User: How can a nanobody grip a surface where exposed leucines and a tyrosine lie among charged side chains? The target is 50S ribosomal protein L17 from Saganbacteria.

Target sequence: MRHKRKLKKLGRPTDQRLALLRDGVLALIKYGKIKTTVTRAKEIRKMAEKLLTLGKKGTVASRREAYKKLGDRDSVGKLFEIASRFAERNGGFTRQTKIGVRRGDAVAIASIEFVD

Starting nanobody: QVQLQESGGGLVQAGGSLRLSCKASGIIFSLSLMTWYRQAPGKERELVALILSDIEGDTVDSVKGRFTISRDNVQNTVYLEMNNLKPEDTAVYYCNAHSSGRGRDYWGQGTQVTVSS

A model of the two together, with the target as the first chain:
Amino acid sequence: MRHKRKLKKLGRPTDQRLALLRDGVLALIKYGKIKTTVTRAKEIRKMAEKLLTLGKKGTVASRREAYKKLGDRDSVGKLFEIASRFAERNGGFTRQTKIGVRRGDAVAIASIEFVD
Amino acid sequence: QVQLQESGGGLVQAGGSLRLSCKASGIIFSLSLMTWYRQAPGKERELVALILSDIEGDTVDSVKGRFTISRDNVQNTVYLEMNNLKPEDTAVYYCNAHSSGRGRDYWGQGTQVTVSS
């Protein structure tokens, strides 16, 4: 039987990372532009680009798959609206721009935004 | 369930400063996307600032350099420091949280900020 100590470790690093990744993608969808570390930006872009490819398909199945990943009906709706802007484009829906380093630990910081 | 309580609004003269606070409960705060929105009379609600984690706060261009977002994961509170306030910053300011695991947004009741000339 698991002890209280194991409950304090609930939300393994991988699970916490996946939750933050989802939130990063949701922030990008809602705001259109976010700022984060270069490493995290690459992961957020990867998920966002896959979701936008789903949005371009526009099927009931692709909407359900997007909902499984995002967990928010309004965000899926916004994603599919954004995807309609990219009818002529296959990939490259986002742009990442290095914008500096974080003072405390000198980690590289990037901006992610949707292309026009 | 999830509750968001904004405070720190009020009347201030142009050039002045305010600090808004939003205390959250019922969410895993450190894993939630926290945002500030504002709505001026007769206008749509607009994003002002967001923070994804302790290291990822950002503000929209119109308030860049004047507003700063931060969070305190111990007190489950997100802050909006507003400096050099202008009359166009007059609005109701709303705190928003996206709760991981529930997949929905939660809103506070809002706090009025009024900047006089």

Model: It has to cover the greasy patches without burying charges unpaired, on a site made largely of helices and strands. All structures and binding effects here are inferred by computation, not observed. Numbering is sequential along each chain, not by an antibody scheme. Mutations are always in the binder, and each variant is compared with the template, the best design so far.

User: Binder D58 in CDR2 rests on target K35, and D105 in CDR3 forms a salt bridge with target K30. Explain what D58A+D105N does to binding.

Model: It enhances predicted binding and becomes the template. The pose shifts: A58 meets target Y31, N105 hydrogen-bonds to target D72, and binder L33 and L50 gain contacts with target K30 and A27. Shedding a negative charge may ease the approach to D72, but neither mutation is tested alone.

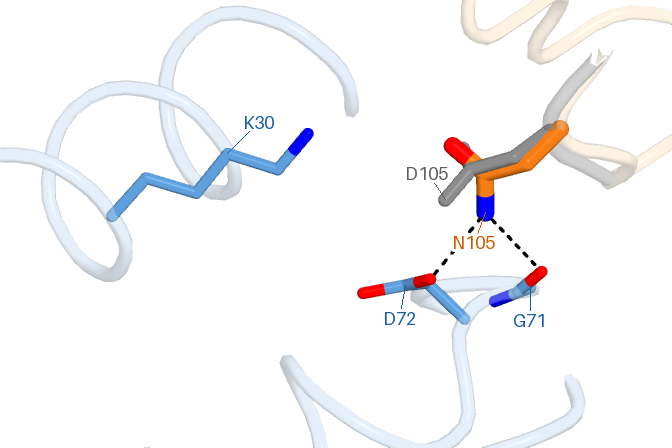
D105N near target K30, G71 and D72, with the old binder laid onto the new pose, the old side chain gray, the new orange and target residues blue. In every panel, a dashed line is a polar contact in that particular model; the text goes by what most predictions agree on, which may be fewer bonds.

User: S53 in CDR2 only grazes target L20. Does S53A make a weaker binder?

Model: Not weaker, just about equivalent in the predictions, so the template stays. A53 has no lasting target contact, and the hydroxyl appears dispensable.

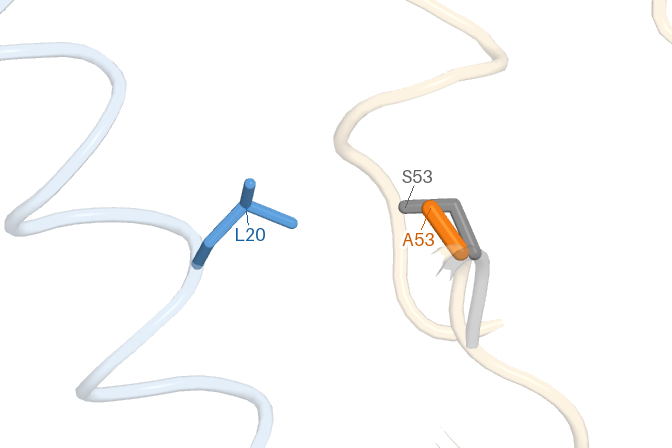
S53A beside target L20.

User: I28 in CDR1 brushes target L10, while S100 in CDR3 touches target A19 and hydrogen-bonds to its backbone and to target D23. Does I28S+S100Q lose or gain affinity?

Model: It gains predicted affinity, and both mutations carry forward. S28 makes no stable contact. Q100 lies against target A19, R22 and D23, hydrogen-bonding to D23 and the target L70 backbone. Its longer reach may help, though this pair cannot settle the credit.

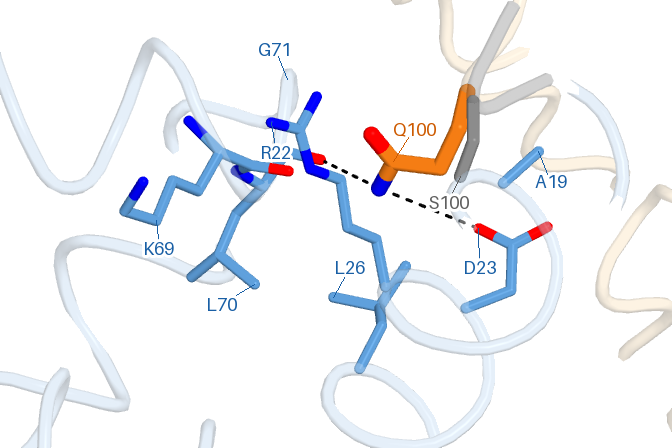
S100Q among target A19, R22, D23 and L70.

User: I55 in CDR2 sits against target G24 and I34, and G103 in CDR3 skims target Y67 and G71. Does I55Y+G103T impair binding?

Model: Yes, predicted binding is severely impaired. Y55 moves to target K35, R102 and I109, T103 touches target G71, and binder D54 and E56 lose their backbone hydrogen bonds to the target strand. The ring may be too bulky for the old niche, but losing glycine's flexibility could also matter.

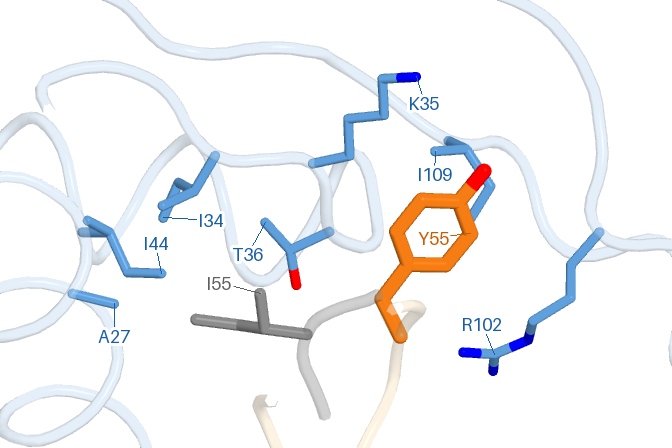
I55Y with target I34, K35, R102 and I109.

User: Q100 bridges target D23 and the L70 backbone. Explain what Q100S does alone.

Model: It impairs predicted binding. Serine keeps a hydrogen bond to target D23 but loses the one to L70, suggesting that glutamine's length helps in this template.

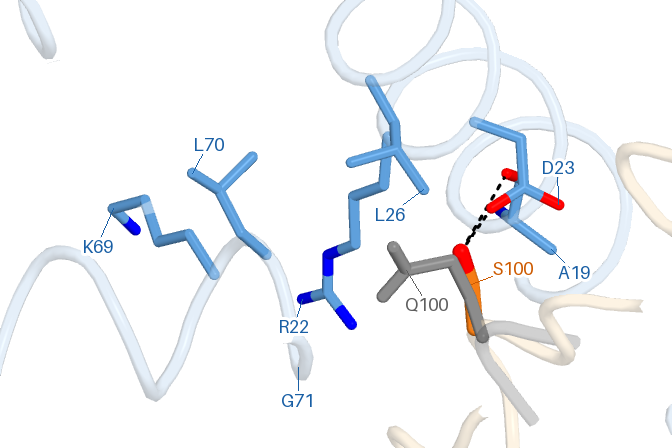
Q100S near target A19, R22, D23 and L70.

User: L33 in CDR1 nestles against target D23, L26, A27 and K30, with a backbone hydrogen bond to D23. Binder R102 in CDR3 has no persistent contact. Is L33I+R102K a weaker binder?

Model: Yes, it is predicted to be far weaker, and no reliable bound structure emerges. Isoleucine branches closer to the backbone and may fit the helix poorly, although R102K cannot be excluded.

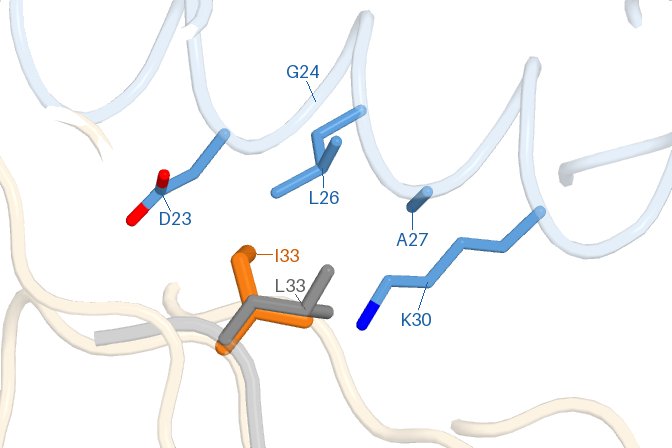
L33I near target D23, L26, A27 and K30, with the variant laid onto the earlier design's pose.

User: L50 in CDR2 covers target A27 and Y31, and G103 lightly touches target Y67 and G71. Does L50R+G103T lose or gain affinity?

Model: It loses a great deal of predicted affinity, and its placement is uncertain. Arginine would bring a charge onto a nonpolar patch near target K30. However, G103T features in both this loss and the one with I55Y, so it may contribute.

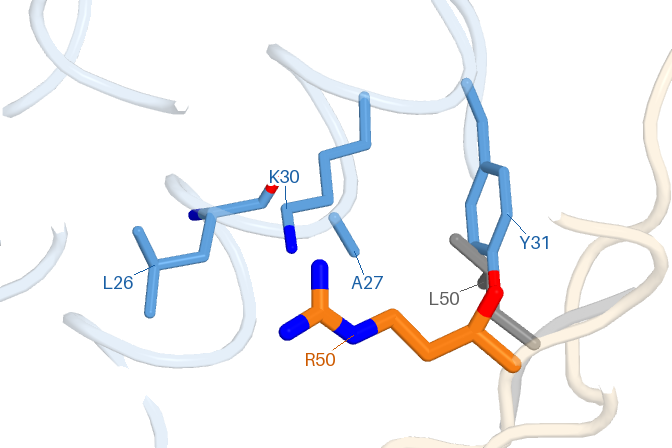
L50R near target A27, K30 and Y31.

User: E56 in CDR2 leans on target K35, their backbones hydrogen-bonded, while binder R102 has no regular partner. Does E56Y+R102E impair binding?

Model: No, predicted binding is left about intact, and the template stays. Y56 keeps the backbone bond and adds target T36 and I109, E102 grazes target K8, and binder L33 loses target K30. Backbone pairing can survive a side-chain swap, which may explain the tolerance.

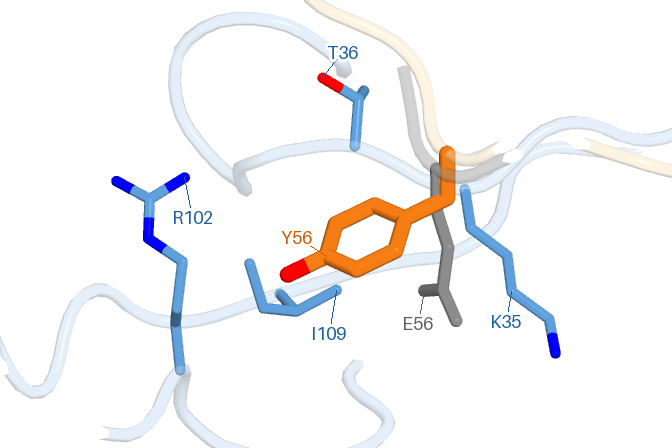
E56Y with target K35, T36 and I109.

User: Back to Q100, with its hydrogen bonds to target D23 and L70. Explain what Q100L does.

Model: It sharply impairs predicted binding. L100 touches only target A19 and makes neither bond. Serine costs less, so polarity seems more important here than size.

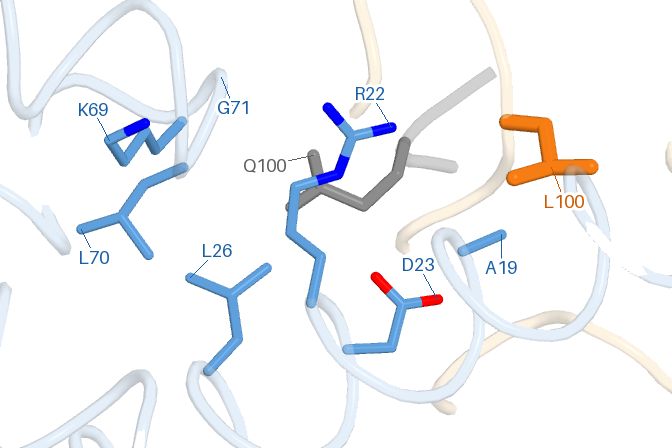
Q100L near target A19, D23 and L70.

User: Binder T35 in CDR1 makes no sustained target contact. Is T35N a weaker binder?

Model: Yes, much weaker in the predictions. N35 just reaches target K30, while in CDR2, L52 loses target L20, I55 loses target G24, and E56 loses its backbone bond to target K35. Threonine may support that loop's positioning indirectly.

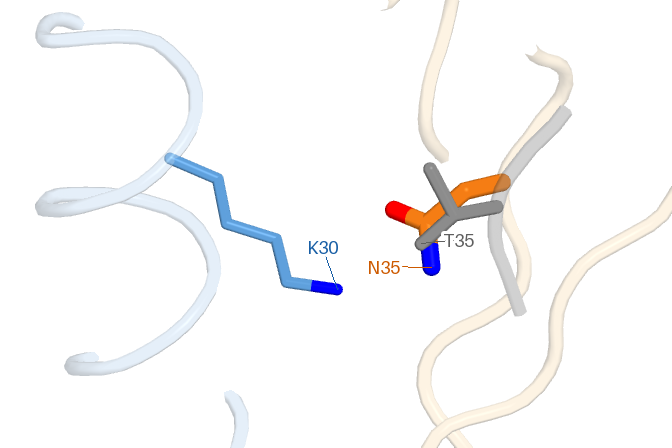
T35N beside target K30.

User: L52 in CDR2 presses on target L20 and D23. Does L52A lose or gain affinity?

Model: It gains predicted affinity and becomes the template. A52 scarcely touches target D23, and binder H98 loses its hydrogen bond to that residue, but binder D54 now rests on target L20. The smaller side chain may relieve crowding and let the loop settle.

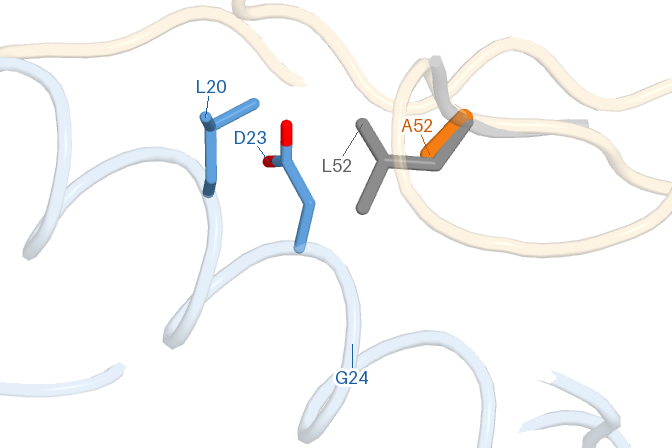
L52A near target L20, D23 and G24.

User: L33 still lies against target D23, L26, A27 and K30. Does L33H impair binding?

Model: Yes, predicted binding is badly impaired, with no dependable pose. This single mutation shows the position's sensitivity: a flat, polar ring probably cannot reproduce leucine's fit.

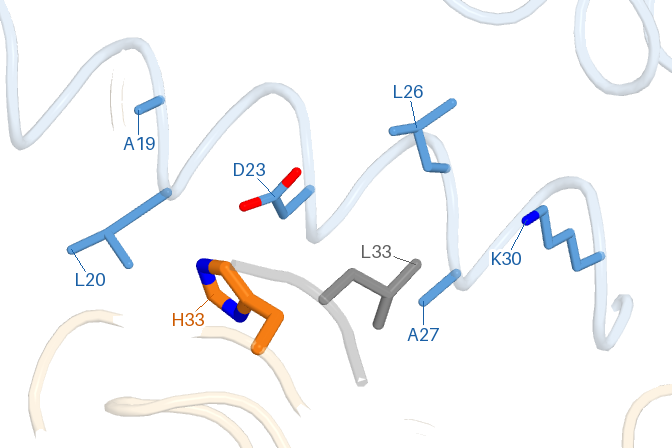
L33H near target D23, L26, A27 and K30.

User: G101 in CDR3 has no consistent target contact. Explain what G101L does.

Model: It leaves predicted binding about unchanged and is not kept. L101 reaches target K9 and L10, and binder Q100 picks up target R22. These extra contacts bring no clear benefit, perhaps because they lie at the rim.

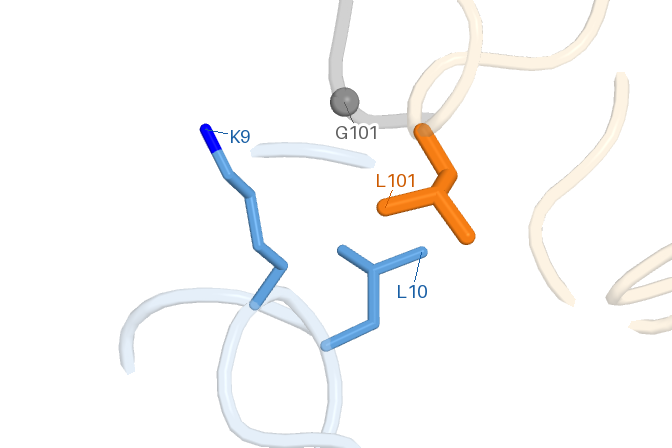
G101L with target K9 and L10.

User: Binder L31 in CDR1 lies on target Q16 and L20, and I55 on target G24 and I34. Is L31N+I55V a weaker binder?

Model: Yes, it is predicted to be weaker. N31 only skims its target neighbours, V55 contacts target A27 and I34, and binder H98 gains a hydrogen bond to the target G71 backbone. Losing the nonpolar cover over target L20 is a plausible cause, though the two mutations are not separated.

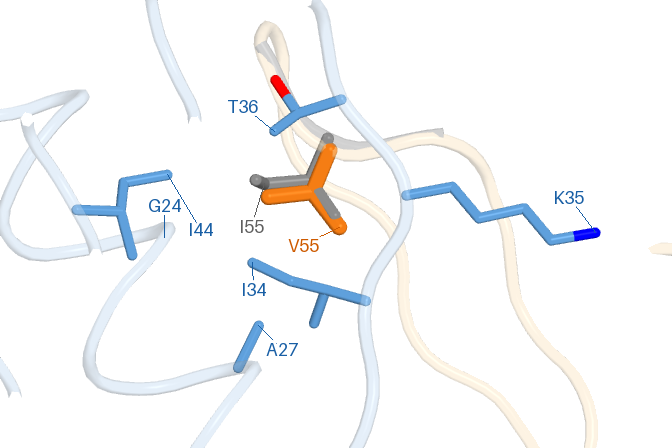
I55V near target G24, A27 and I34.

User: Binder T59 in CDR2 hydrogen-bonds through its backbone to target Y31, and I55 is placed as before. Does I55V+T59V lose or gain affinity?

Model: Neither, by the predictions, so the template stays. V59 preserves the backbone bond, V55 again meets target A27 and I34, and binder D61 gains a hydrogen bond to target Y31. Valine seems tolerated at 55, which points toward L31N in the previous loss.

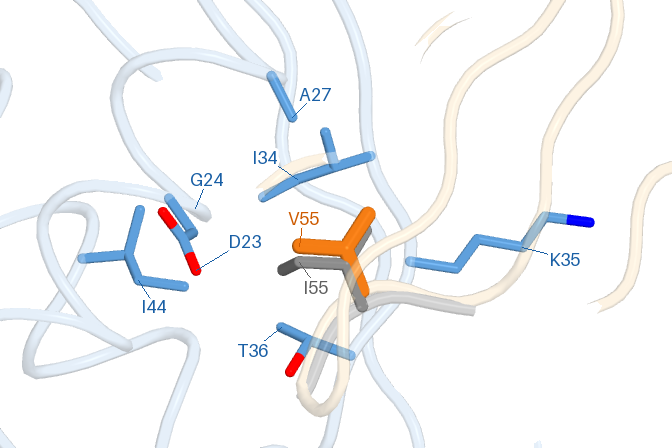
I55V with target G24, A27, I34 and K35.

User: In the current template, Q100 rests only on target A19, and I55 on target G24 and I34. Does I55V+Q100S impair binding?

Model: No, predicted binding holds roughly level, and the template is retained. V55 repeats its contacts, while S100 hydrogen-bonds to target A19, R22 and D23. Glutamine no longer bridges to target L70 in this template, which may be why serine now suffices.

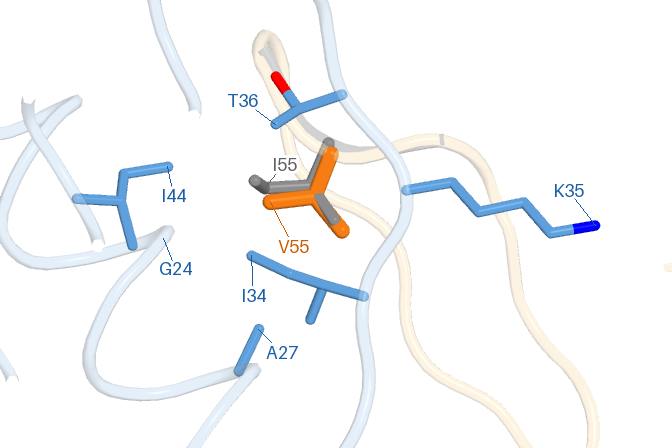
I55V beside target A27, I34 and T36.

User: Binder L31 covers target Q16 and L20, and L33 covers target D23, L26, A27 and K30. Explain what L31Y+L33R does.

Model: It greatly impairs predicted binding and yields no trustworthy pose. Both side chains grow, and arginine may be repelled by target K30. L33R is a likely contributor given that position's sensitivity, but L31Y is untested alone.

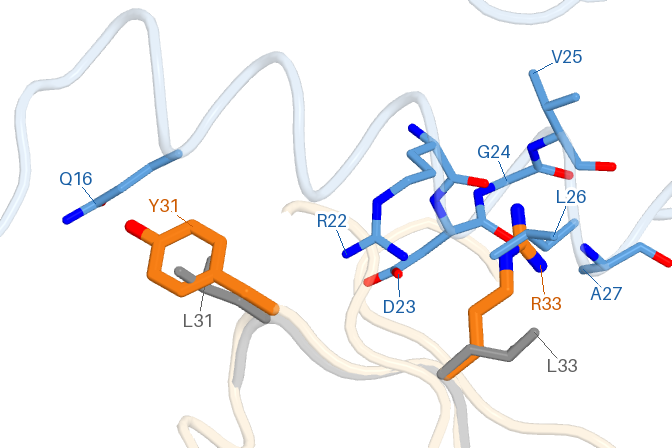
L31Y+L33R near target Q16, D23, L26 and A27, with the variant laid onto the earlier design's pose.

User: Which design is best overall?

Model: The one carrying I28S+L52A+D58A+S100Q+D105N. It is predicted to bind far better than the start, with a confidently modelled interface.

Its sequence: QVQLQESGGGLVQAGGSLRLSCKASGISFSLSLMTWYRQAPGKERELVALIASDIEGATVDSVKGRFTISRDNVQNTVYLEMNNLKPEDTAVYYCNAHSQGRGRNYWGQGTQVTVSS

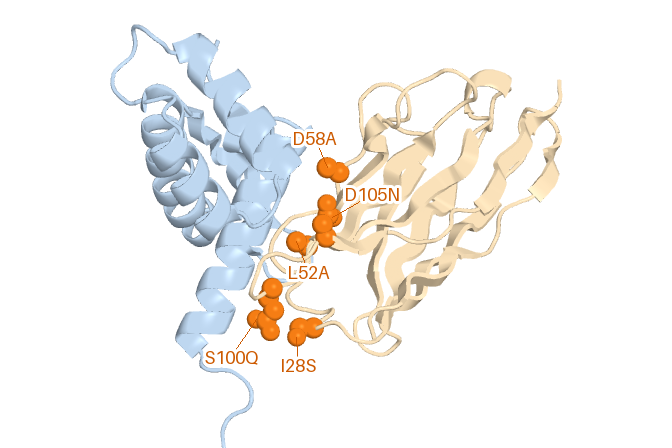
The whole final complex, with the target pale blue, the binder pale orange and side chains that differ from the start as orange spheres.

User: What does this target want from a binder?

Model: The predictions favor nonpolar cover for its helical face: leucine at binder 33 against target L26 and A27, leucine at 31 on target L20, and isoleucine or valine at 55 against target I34. Binder L50 covers target A27, while L47, A58 and V60 surround target Y31. A small residue at binder 52 appears to leave useful room.

Polar contacts complete the modelled grip. Binder positions 54, 56 and 59 make backbone hydrogen bonds to target T36, K35 and Y31, and D54 forms a salt bridge with target R40. Binder Y37 hydrogen-bonds to target K30, H98 to the target L70 backbone, and N105 to target D72. Binder position 100 prefers a polar side chain, with glutamine's edge over serine depending on context.

The predictions argue against replacing binder L33, putting leucine at 100, or changing T35 to asparagine. L31N, L31Y, L50R, I55Y and G103T are also suspect, though each appears only alongside another mutation.